Mutating a nanobody against a Peptoclostridium acetyltransferase

The target is a putative GCN5-like N-acetyltransferase from Peptoclostridium.

Target sequence: MLSKGEKTLIRRMEREDVDAMVTWPPYEDPLLKDYSFPQFTHGERDVWYGIKNSGLKKCFTVLTISGEVIGYISLRNVNIFSKKAEMGIVFSPKYVDAGYGRDAIKAFLDYYFNGMKYKKLVLRVAAFNRRAYRCYLACGFKYVDKSYMKVNIKKSDIPKDEEFKREKVFIKRGDKIKALFYRMEIST

Starting nanobody binder, numbered sequentially like the target: QVKLQQSGGGLVQPGGSLRLSCAASESISSNDYFGWYRQAPGNQRELVATITSFGSANYADSVKGRFTISRDNAKNTVYLQMNNLEPGDTAVYYCNLYKETHFDGIYAYWGQGTQVTVSS

Here is the predicted structure of the unmutated complex.
């Protein structure tokens, strides 16, 4: 075990954890469907695990205290000289609103800065994912900049939300939908 | 959206050879994986072969030594060379592409399918 929070445990990901992740229910919100873990065949699970753990990339499993696999944290764009990396994080929909995300991120940051002795951690978050953005702020991440990125979201699934319109969270150019993403970072 | 356009396939006698092609509409990155899958009537889709952008390949046991996956990065195209074909290789063959996203997801994109029929 690499780190422990109040509700969560963090360890290096094992291939068998992917077998647990394929059992997660999908996100019901069409804006969040890309965070749903796919129902991979065993061969596809091997491919996914290999992709996420190739080269300098590393993945970590998030578990409940009772040992249930509830999420993962990935590191990519790892720079061993500047001690910087980019974080991804995904949770089962069953655990998104009960403080598990914040607890896991804080536990991981302790390991990342104090165990790995890295200096900066970067992430990107979609502006439409407001809970995640607020969660990262609460964990000490700071806003850096923003950009628009292509998303696989249907025009009909874009909410008629006045704040989304005012902030231009979604833009359309021809047949393509782009969404606003924030880049955030935390340093020692 | 990435589009995958397949070509090749057809009817061949046992022991024959075919080459399947699958072209991606967008450039592929160092984190992207191509795969070939097949589905016979009444069966689940099964993995046949995968290849990383670095050229590292894996094969199902049933095709090892007979099939070769390869890629041409300049053309954003993956190939499946099928040699010593057997009637059990008869299926619709699908290419797919796994792409990492900026929000840590992995999208799977599928080609339209190509029929391969091996019969005497």
């Amino acid at each position: 075990m690499l780190s422990k929070g109040e509700k969560t445990l963090i360890r290096r990901m094992e291939r068998e954890d992917v077998d647990a992740m394929v059992t997660w229910p999908p996100y019901e919100d069409p804006l969040l469907k890309d965070y749903s873990f796919p129902q991979f065949t065993h061969g596809e699970r091997d491919v996914w695990y290999g992709i996420k753990n190739s080269g300098l990339k590393k993945c970590f499993t998030v578990l409940t205290i009772s040992g249930e696999v509830i999420g993962y944290i990935s590191l990519r764009n790892v720079n061993i000289f500047s001690k910087k990396a980019e974080m991804g994080i995904v949770f089962s929909p069953k655990y998104v609103d009960a403080g598990y995300g914040r607890d896991a991120i804080k536990a991981f940051l302790d390991y990342y800065f104090n165990g790995m002795k890295y200096k900066k951690l970067v992430l990107r978050v979609a502006a439409f994912n407001r809970r995640a953005y607020r969660c990262y702020l609460a964990c000490g991440f700071k806003y850096v900049d923003k950009s628009y990125m292509k998303v696989n979201i249907k025009k009909s699934d874009i909410p008629k939300d006045e704040e989304f319109k005012r902030e231009k969270v979604f833009i359309k150019r021809g047949d393509k939908i782009k969404a606003l993403f924030y880049r955030m970072e935390i340093s020692t | 959206q990435v589009k995958l356009q397949q070509s090749g396939g057809g009817l061949v006698q046992p022991g024959g050879s075919l080459r399947l092609s699958c072209a991606a509409s967008e450039s592929i990155s160092s984190n992207d994986y191509f795969g070939w899958y097949r589905q016979a009537p009444g069966n689940q889709r099964e993995l046949v072969a995968t290849i990383t952008s670095f050229g590292s390949a894996n094969y199902a046991d049933s095709v090892k030594g007979r099939f070769t996956i390869s890629r041409d990065n300049a053309k954003n195209t993956v190939y499946l060379q099928m040699n010593n074909l057997e009637p059990g290789d008869t299926a619709v063959y699908y290419c797919n592409l796994y792409k990492e996203t900026h929000f840590d997801g992995i999208y799977a994109y599928w080609g339209q399918g190509t029929q391969v029929t091996v019969s005497s």

Every structure and binding outcome here comes from computation rather than experiment.

Q: Do the binder mutations Tyr33→Asp and Phe103→Val tend to improve or spoil predicted binding?

A: They tend to spoil it, so the starting design stays. Tyr33, in CDR1, rests against target Ile51, while Phe103, in CDR3, meets target Asp34, Tyr35 and Phe181. The variant cannot be placed reliably on the target. Losing aromatic surface is a plausible cause, though either mutation could be responsible.

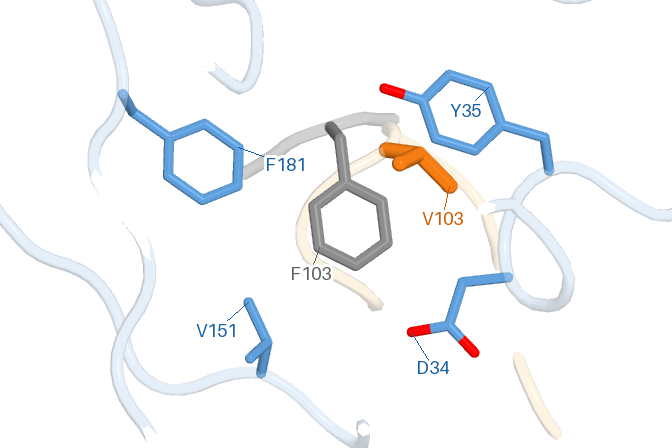
Phe103→Val near target Asp34, Tyr35, Val151 and Phe181, with the old side chain gray, the new one orange and target residues blue. Throughout, dashed lines are the polar contacts of just the one model drawn; the text goes by what most predictions agree on, which may be fewer bonds.

Q: Is modelled binding impaired by Glu26→Arg with Tyr98→Leu?

A: Yes, and both are dropped. The binder's Glu26, in CDR1, has no stable partner, but its CDR3 Tyr98 lies across Glu44, Val47 and Ile51 on a target helix. No trustworthy complex emerges. Leucine may cover that helix less well than a flat ring.

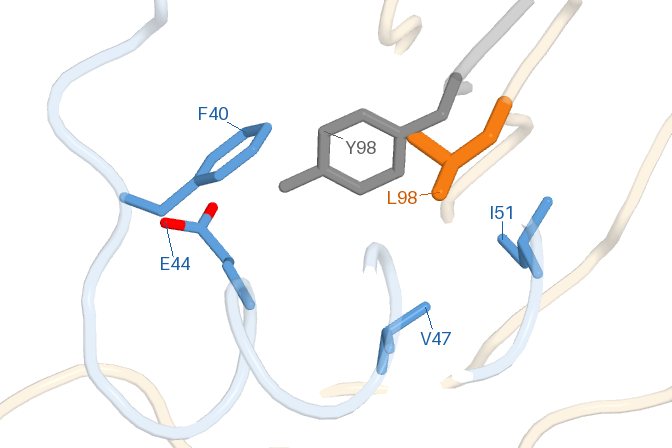
Tyr98→Leu beside target Phe40, Glu44, Val47 and Ile51.

Q: Do Asn96→Asp and Tyr98→Phe loosen the binder's predicted hold?

A: No, the hold is about the same, and neither is adopted. Phe98 keeps the tyrosine's contacts and adds target Phe40, suggesting that the ring matters more than the hydroxyl. At the base of CDR3, Asp96 puts a negative charge near target Glu44, which the asparagine only grazes. A gain and a penalty could be cancelling.

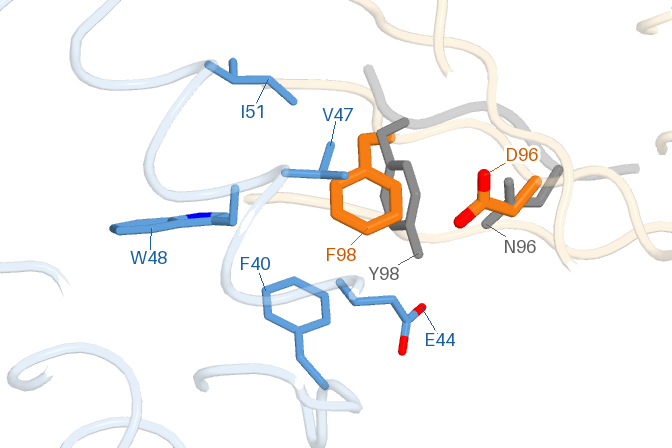
Tyr98→Phe and Asn96→Asp with target Phe40, Glu44, Val47, Trp48 and Ile51.

Q: Would switching to Asn96→Val and Thr101→Val improve predicted binding?

A: No, it's a sideways move, and the starting design stands. Binder position 96 gives up its faint touch on target Glu44. In CDR3, position 101 goes from a backbone hydrogen bond with target Arg76 to a glancing contact, and Tyr107 stops leaning on target Asp34. These contacts appear dispensable.

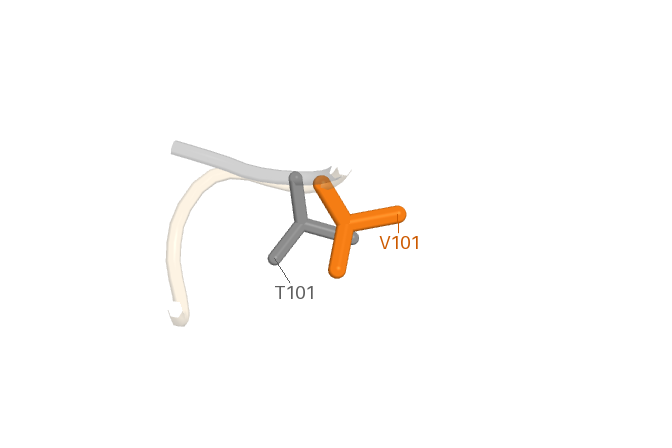
Thr101→Val, with no target residue near enough to draw.

Q: Do Thr50→Leu and Ile106→Glu leave predicted affinity intact?

A: No, it drops, and both are discarded. The binder's CDR2 Thr50 touches target Val47, and its CDR3 Ile106 nestles against target Trp48, Ile51 and Lys52. The variant's placement is uncertain. Despite the nearby lysine, a carboxylate probably suits this greasy patch poorly, although the bulkier Leu50 may contribute.

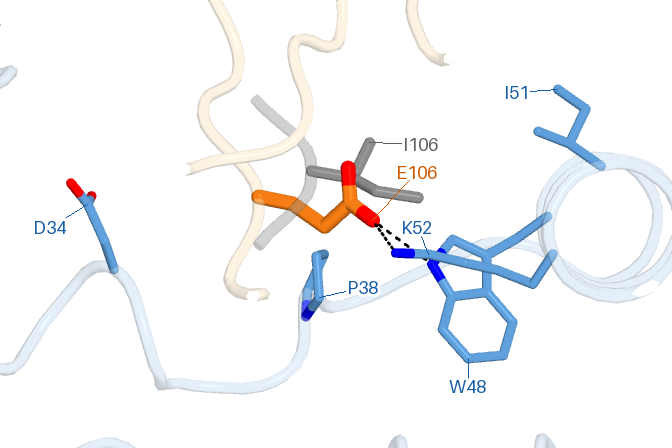
Ile106→Glu among target Asp34, Pro38, Trp48, Ile51 and Lys52.

Q: Are His102→Pro and Tyr107→Asp expected to help or hurt binding?

A: They help, giving a new best design so far. In CDR3, Pro102 keeps the histidine's contact with target Met149 and adds Phe181, both nonpolar strand residues. Proline may also stiffen the loop. Asp107 gives up the tyrosine's hydrogen bond and packing with target Asp34, and the binder loses some contact with target Glu44 and Val47. The proline is the likelier benefit, but it isn't tested alone.

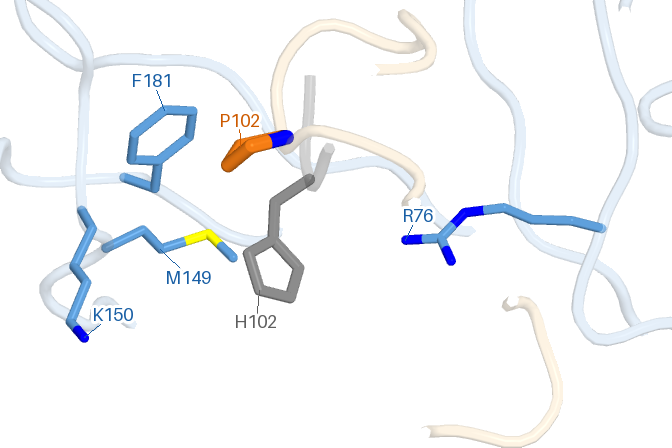
His102→Pro with target Arg76, Met149, Lys150 and Phe181.

Q: Is predicted binding impaired by Glu100→Trp and Phe103→Pro?

A: Yes, so neither is kept. The binder's CDR3 Glu100 now forms salt bridges with target Lys57 and Arg76, whereas tryptophan merely lies against Arg76. Phe103 sits among target Asp34, Tyr35, Phe128, Val151 and Phe181, but proline reaches only Tyr35. The binder shifts, and its Glu26 pairs with target Lys176. Vacating that aromatic pocket probably costs more than this recovers.

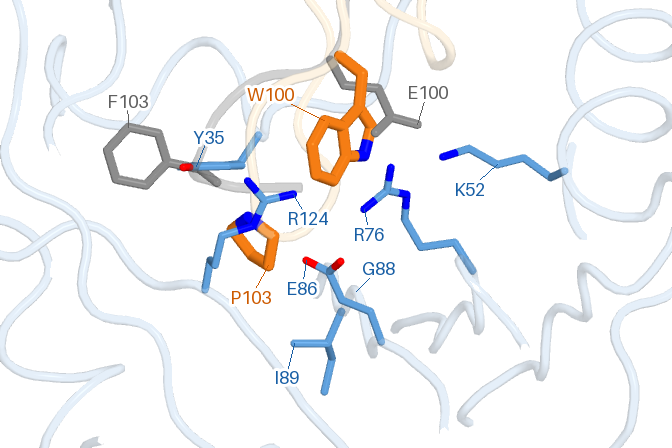
Phe103→Pro and Glu100→Trp near target Tyr35, Lys52, Arg76 and Arg124, with the old binder laid onto the new pose.

Q: Do Asn31→Asp and Ile106→Thr reduce the modelled grip on the target?

A: Yes, and both are left behind. The binder's Asn31, in CDR1, only skims target Lys57, Arg76 and Asn77. With no dependable structure for the variant, the cause is open, but threonine offers less nonpolar surface than isoleucine to target Trp48 and Ile51.

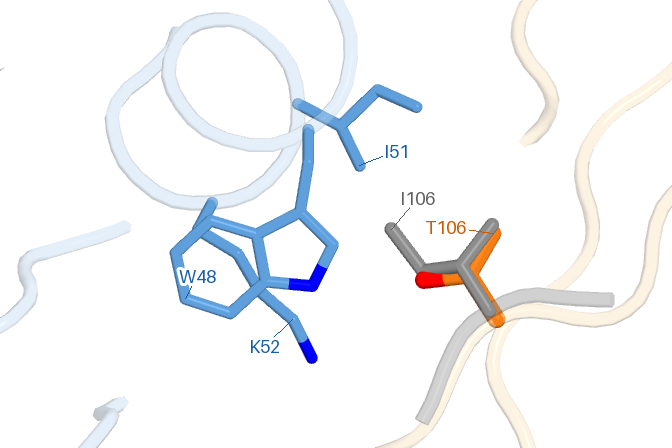
Ile106→Thr facing target Trp48, Ile51 and Lys52.

Q: Would Glu100→Ser with Gly105→Thr bind better, in prediction, than the best design so far?

A: Yes, and both carry forward. In CDR3, Gly105 has no steady partner, while threonine hydrogen-bonds to the backbone of target Asp34 and presses against Tyr35. Its hydroxyl and methyl seem well matched to that spot. Ser100 abandons the glutamate's salt bridges, so those look nonessential. Binder Asp104 takes over the pairing with target Arg76, though it loses a side-chain hydrogen bond to Tyr72.

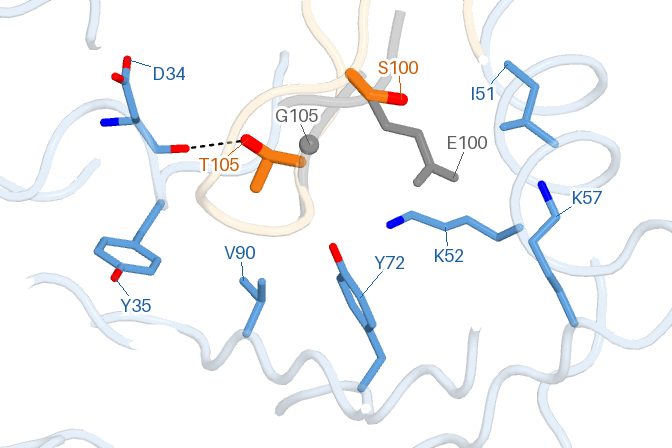
Gly105→Thr and Glu100→Ser with target Asp34, Tyr35, Lys52, Lys57 and Tyr72.

Q: Does computed affinity stay intact with Tyr98→Asn and Asp104→Val?

A: No, it falls sharply, and neither is retained. The binder loses its ring over target Glu44, Val47 and Ile51. It also loses the CDR3 carboxylate that pairs with target Lys52 and Arg76 and hydrogen-bonds to Ser74. No convincing complex forms. Asparagine may be too small and polar for the helix, and branched valine may fit badly beside target Gly88.

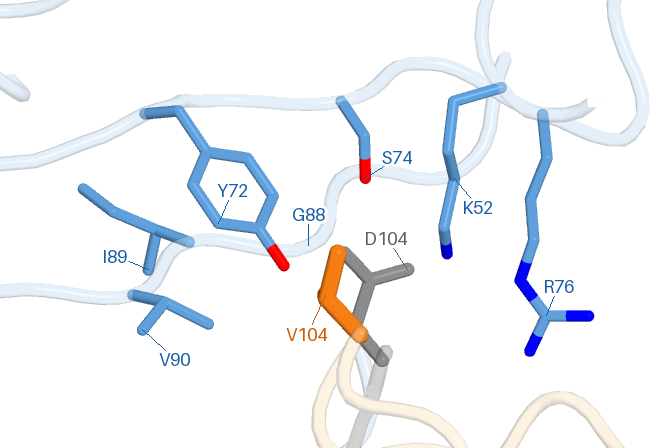
Asp104→Val among target Lys52, Tyr72, Ser74, Arg76 and Gly88.

Q: Do Glu26→Gly and Asp104→Asn tend to improve or spoil modelled binding?

A: They spoil it, and are set aside. Binder Glu26 now pairs with target Lys150 and Lys176, which glycine cannot do. Asn104 keeps hydrogen bonds to target Lys52, Tyr72 and Ser74 but forfeits the salt bridges with Lys52 and Arg76. Both mutations remove charge pairs, so the blame can't be assigned to one.

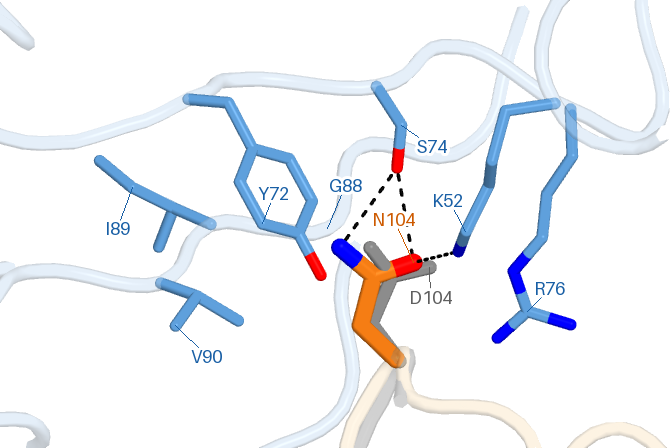
Asp104→Asn with target Lys52, Tyr72, Ser74, Arg76 and Gly88.

Q: Is predicted binding impaired by Tyr33→Thr and Lys99→Arg?

A: Not at all: it's enhanced, and both join the best design so far. Binder Thr33 touches target Ile51 just as tyrosine does, so a ring seems unnecessary there. At CDR3 position 99, neither lysine nor arginine settles on the target. The contacts don't explain the gain.

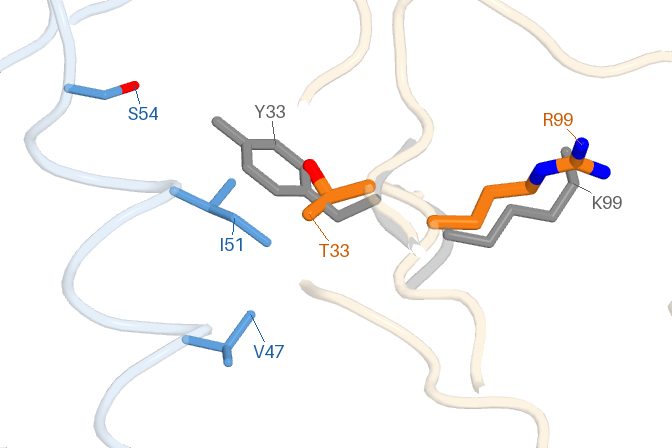
Tyr33→Thr and Lys99→Arg near target Val47, Ile51 and Ser54.

Q: Do Ile106→Asn and Ala108→Asn weaken the binder's expected hold?

A: Yes, and both are dropped. Asn106 leaves target Trp48, Ile51 and Lys52 and just brushes Asp34. CDR3 position 108 swaps light contact with target Phe40 and Glu44 for equally light contact with Trp48 and Ile51. The binder moves, gaining hydrogen bonds to target Arg76 but pulling its Thr33 off Ile51. Polar side chains again seem a poor substitute for isoleucine.

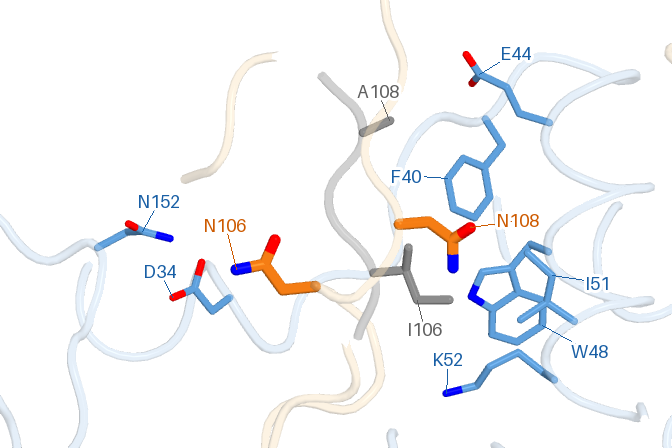
Ile106→Asn and Ala108→Asn with target Asp34, Phe40, Glu44, Trp48, Ile51 and Lys52.

Q: Would adding Asp107→Lys to the best design so far improve predicted binding?

A: Yes, and it is kept, with the credit all its own. Binder Asp107 by now hydrogen-bonds to target Asn152, while lysine only grazes Asn152 and Asp34. Framework Tyr37 moves from target Gly43 to Glu44, and binder Asp104 loses its Lys52 salt bridge and Ser74 hydrogen bond. The contacts offer no clear explanation, though positive charge may sit more comfortably near target Asp34.

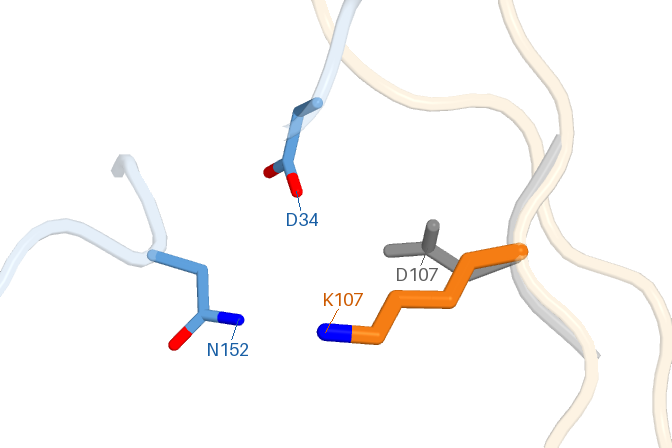
Asp107→Lys beside target Asp34 and Asn152.

Q: Do Asn96→Pro and Ile106→Pro leave modelled affinity intact?

A: No, it plunges, and neither is adopted. Pro96 loses a marginal contact with target Glu44. Pro106 still meets target Trp48 but trades Ile51 and Lys52 for Phe37, Pro38 and Phe40, and binder Asp104 loses its backbone hydrogen bond to Lys52. New contacts appear elsewhere, but the prolines probably distort CDR3.

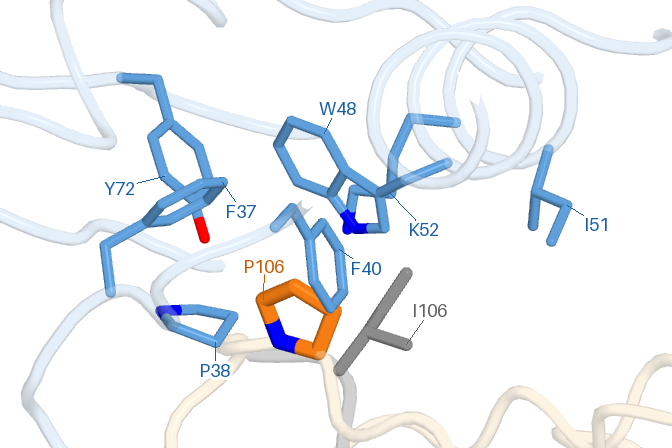
Ile106→Pro among target Phe37, Pro38, Phe40, Trp48, Ile51 and Lys52.

Q: Are Asn96→His and Phe103→Ser predicted to help or hurt binding?

A: They hurt it badly, and both are discarded. His96 grazes target Glu44 much as asparagine does. Ser103 touches and hydrogen-bonds to target Tyr35 but no longer reaches Asp34, Phe128, Val151 or Phe181. Binder Asp104 also slips from target Tyr72 and Gly88. The emptied pocket is the likely cause, consistent with the valine and proline variants at 103.

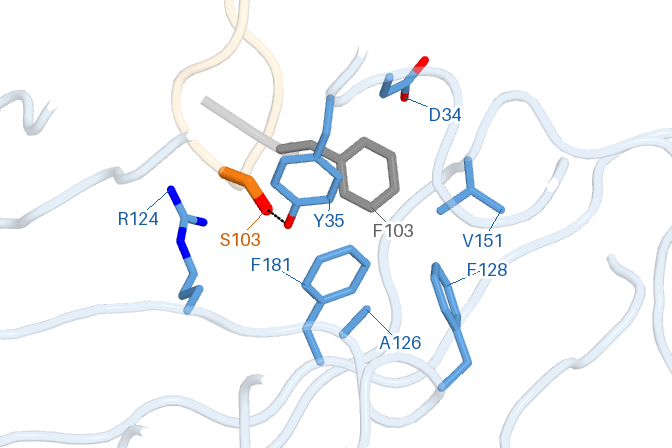
Phe103→Ser with target Asp34, Tyr35, Phe128, Val151 and Phe181.

Q: Is computed binding impaired by Pro102→Tyr and Thr105→Ala?

A: Yes, severely, so the best design so far is unchanged. Tyr102 still meets target Met149 and Phe181 and adds a backbone hydrogen bond to Arg76. Ala105 loses threonine's bond to target Asp34 and its snug fit against Tyr35 and Val90. Between them, binder Phe103 pulls away from target Phe128 and Val151, suggesting that one or both neighbours help seat the ring.

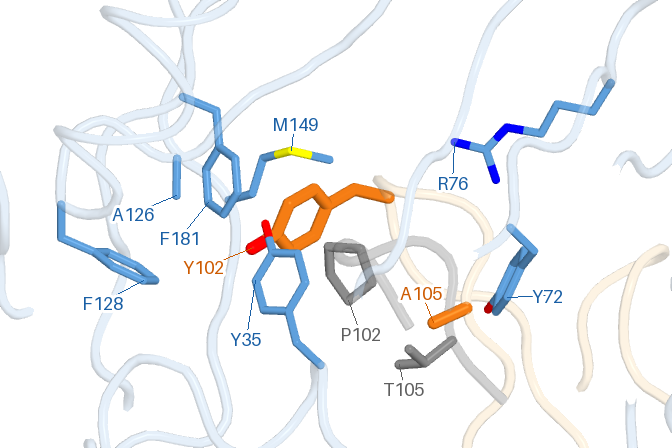
Pro102→Tyr and Thr105→Ala with target Tyr35, Arg76, Phe128, Met149 and Phe181.

Q: Do Asn58→Lys and Asp104→Gly loosen the binder's predicted hold?

A: No, it becomes firmer, and both are kept. CDR2 position 58 has no lasting target contact either way. Gly104 retains the backbone hydrogen bond to target Lys52 but gives up Tyr72, Arg76 and Gly88. Meanwhile, framework Arg45 bonds to target Thr41 and forms a salt bridge with Glu44, and binder Thr50 regains Val47. Glycine may let the loop settle in a way that valine and asparagine cannot, though Lys58 could contribute.

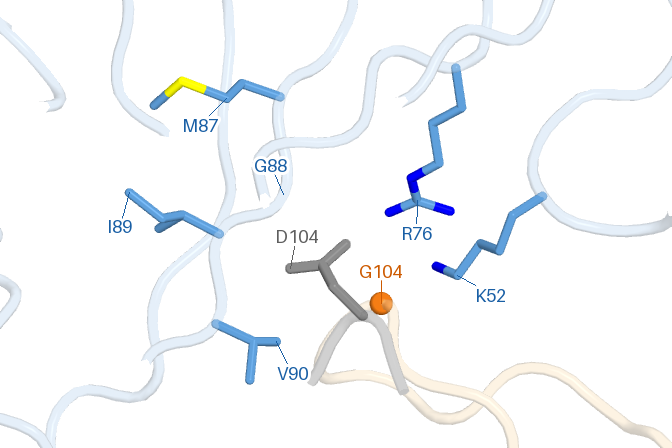
Asp104→Gly near target Lys52, Arg76, Gly88 and Val90.

That variant is the best overall, with a confidently modelled interface and far better predicted binding than the start. It carries Tyr33→Thr, Asn58→Lys, Lys99→Arg, Glu100→Ser, His102→Pro, Asp104→Gly, Gly105→Thr and Tyr107→Lys.

Final sequence: QVKLQQSGGGLVQPGGSLRLSCAASESISSNDTFGWYRQAPGNQRELVATITSFGSAKYADSVKGRFTISRDNAKNTVYLQMNNLEPGDTAVYYCNLYRSTPFGTIKAYWGQGTQVTVSS

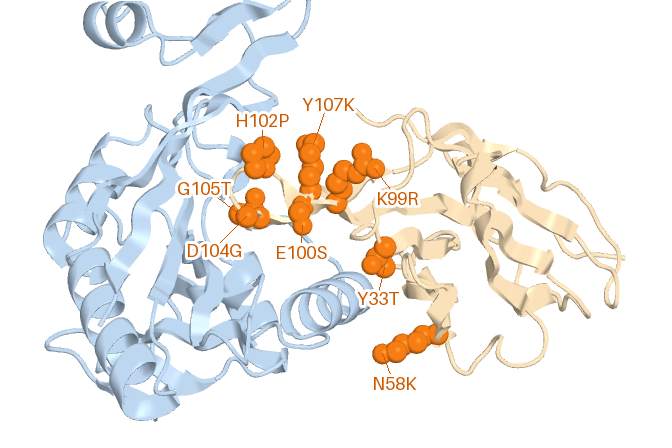
The final complex, with the target pale blue, the binder pale orange and side chains that differ from the start as orange spheres.

So what does this target want? The predictions favor a CDR3 that covers two largely nonpolar patches. One is the target helix bearing Val47, Trp48 and Ile51, met by an aromatic ring at binder position 98 and isoleucine at 106, with support from Thr33, Leu47 and Thr50. The other is the pocket of target Tyr35, Phe128, Val151 and Phe181, filled by binder Phe103.

Around that phenylalanine, the predictions favor proline at 102 against target Met149, glycine at 104, and threonine at 105 bonding to the backbone of target Asp34. Lysine beats aspartate at binder position 107, and framework Tyr37, Arg45 and Trp110 gather at target Glu44. Salt bridges from binder positions 100 and 104 appear expendable.

The choices to avoid are small side chains at 103, nonaromatic ones at 98, polar residues or proline at 106, and probably alanine at 105. Because those mutations all come paired with others, the case is strongest where different variants agree, at 98, 103 and 106.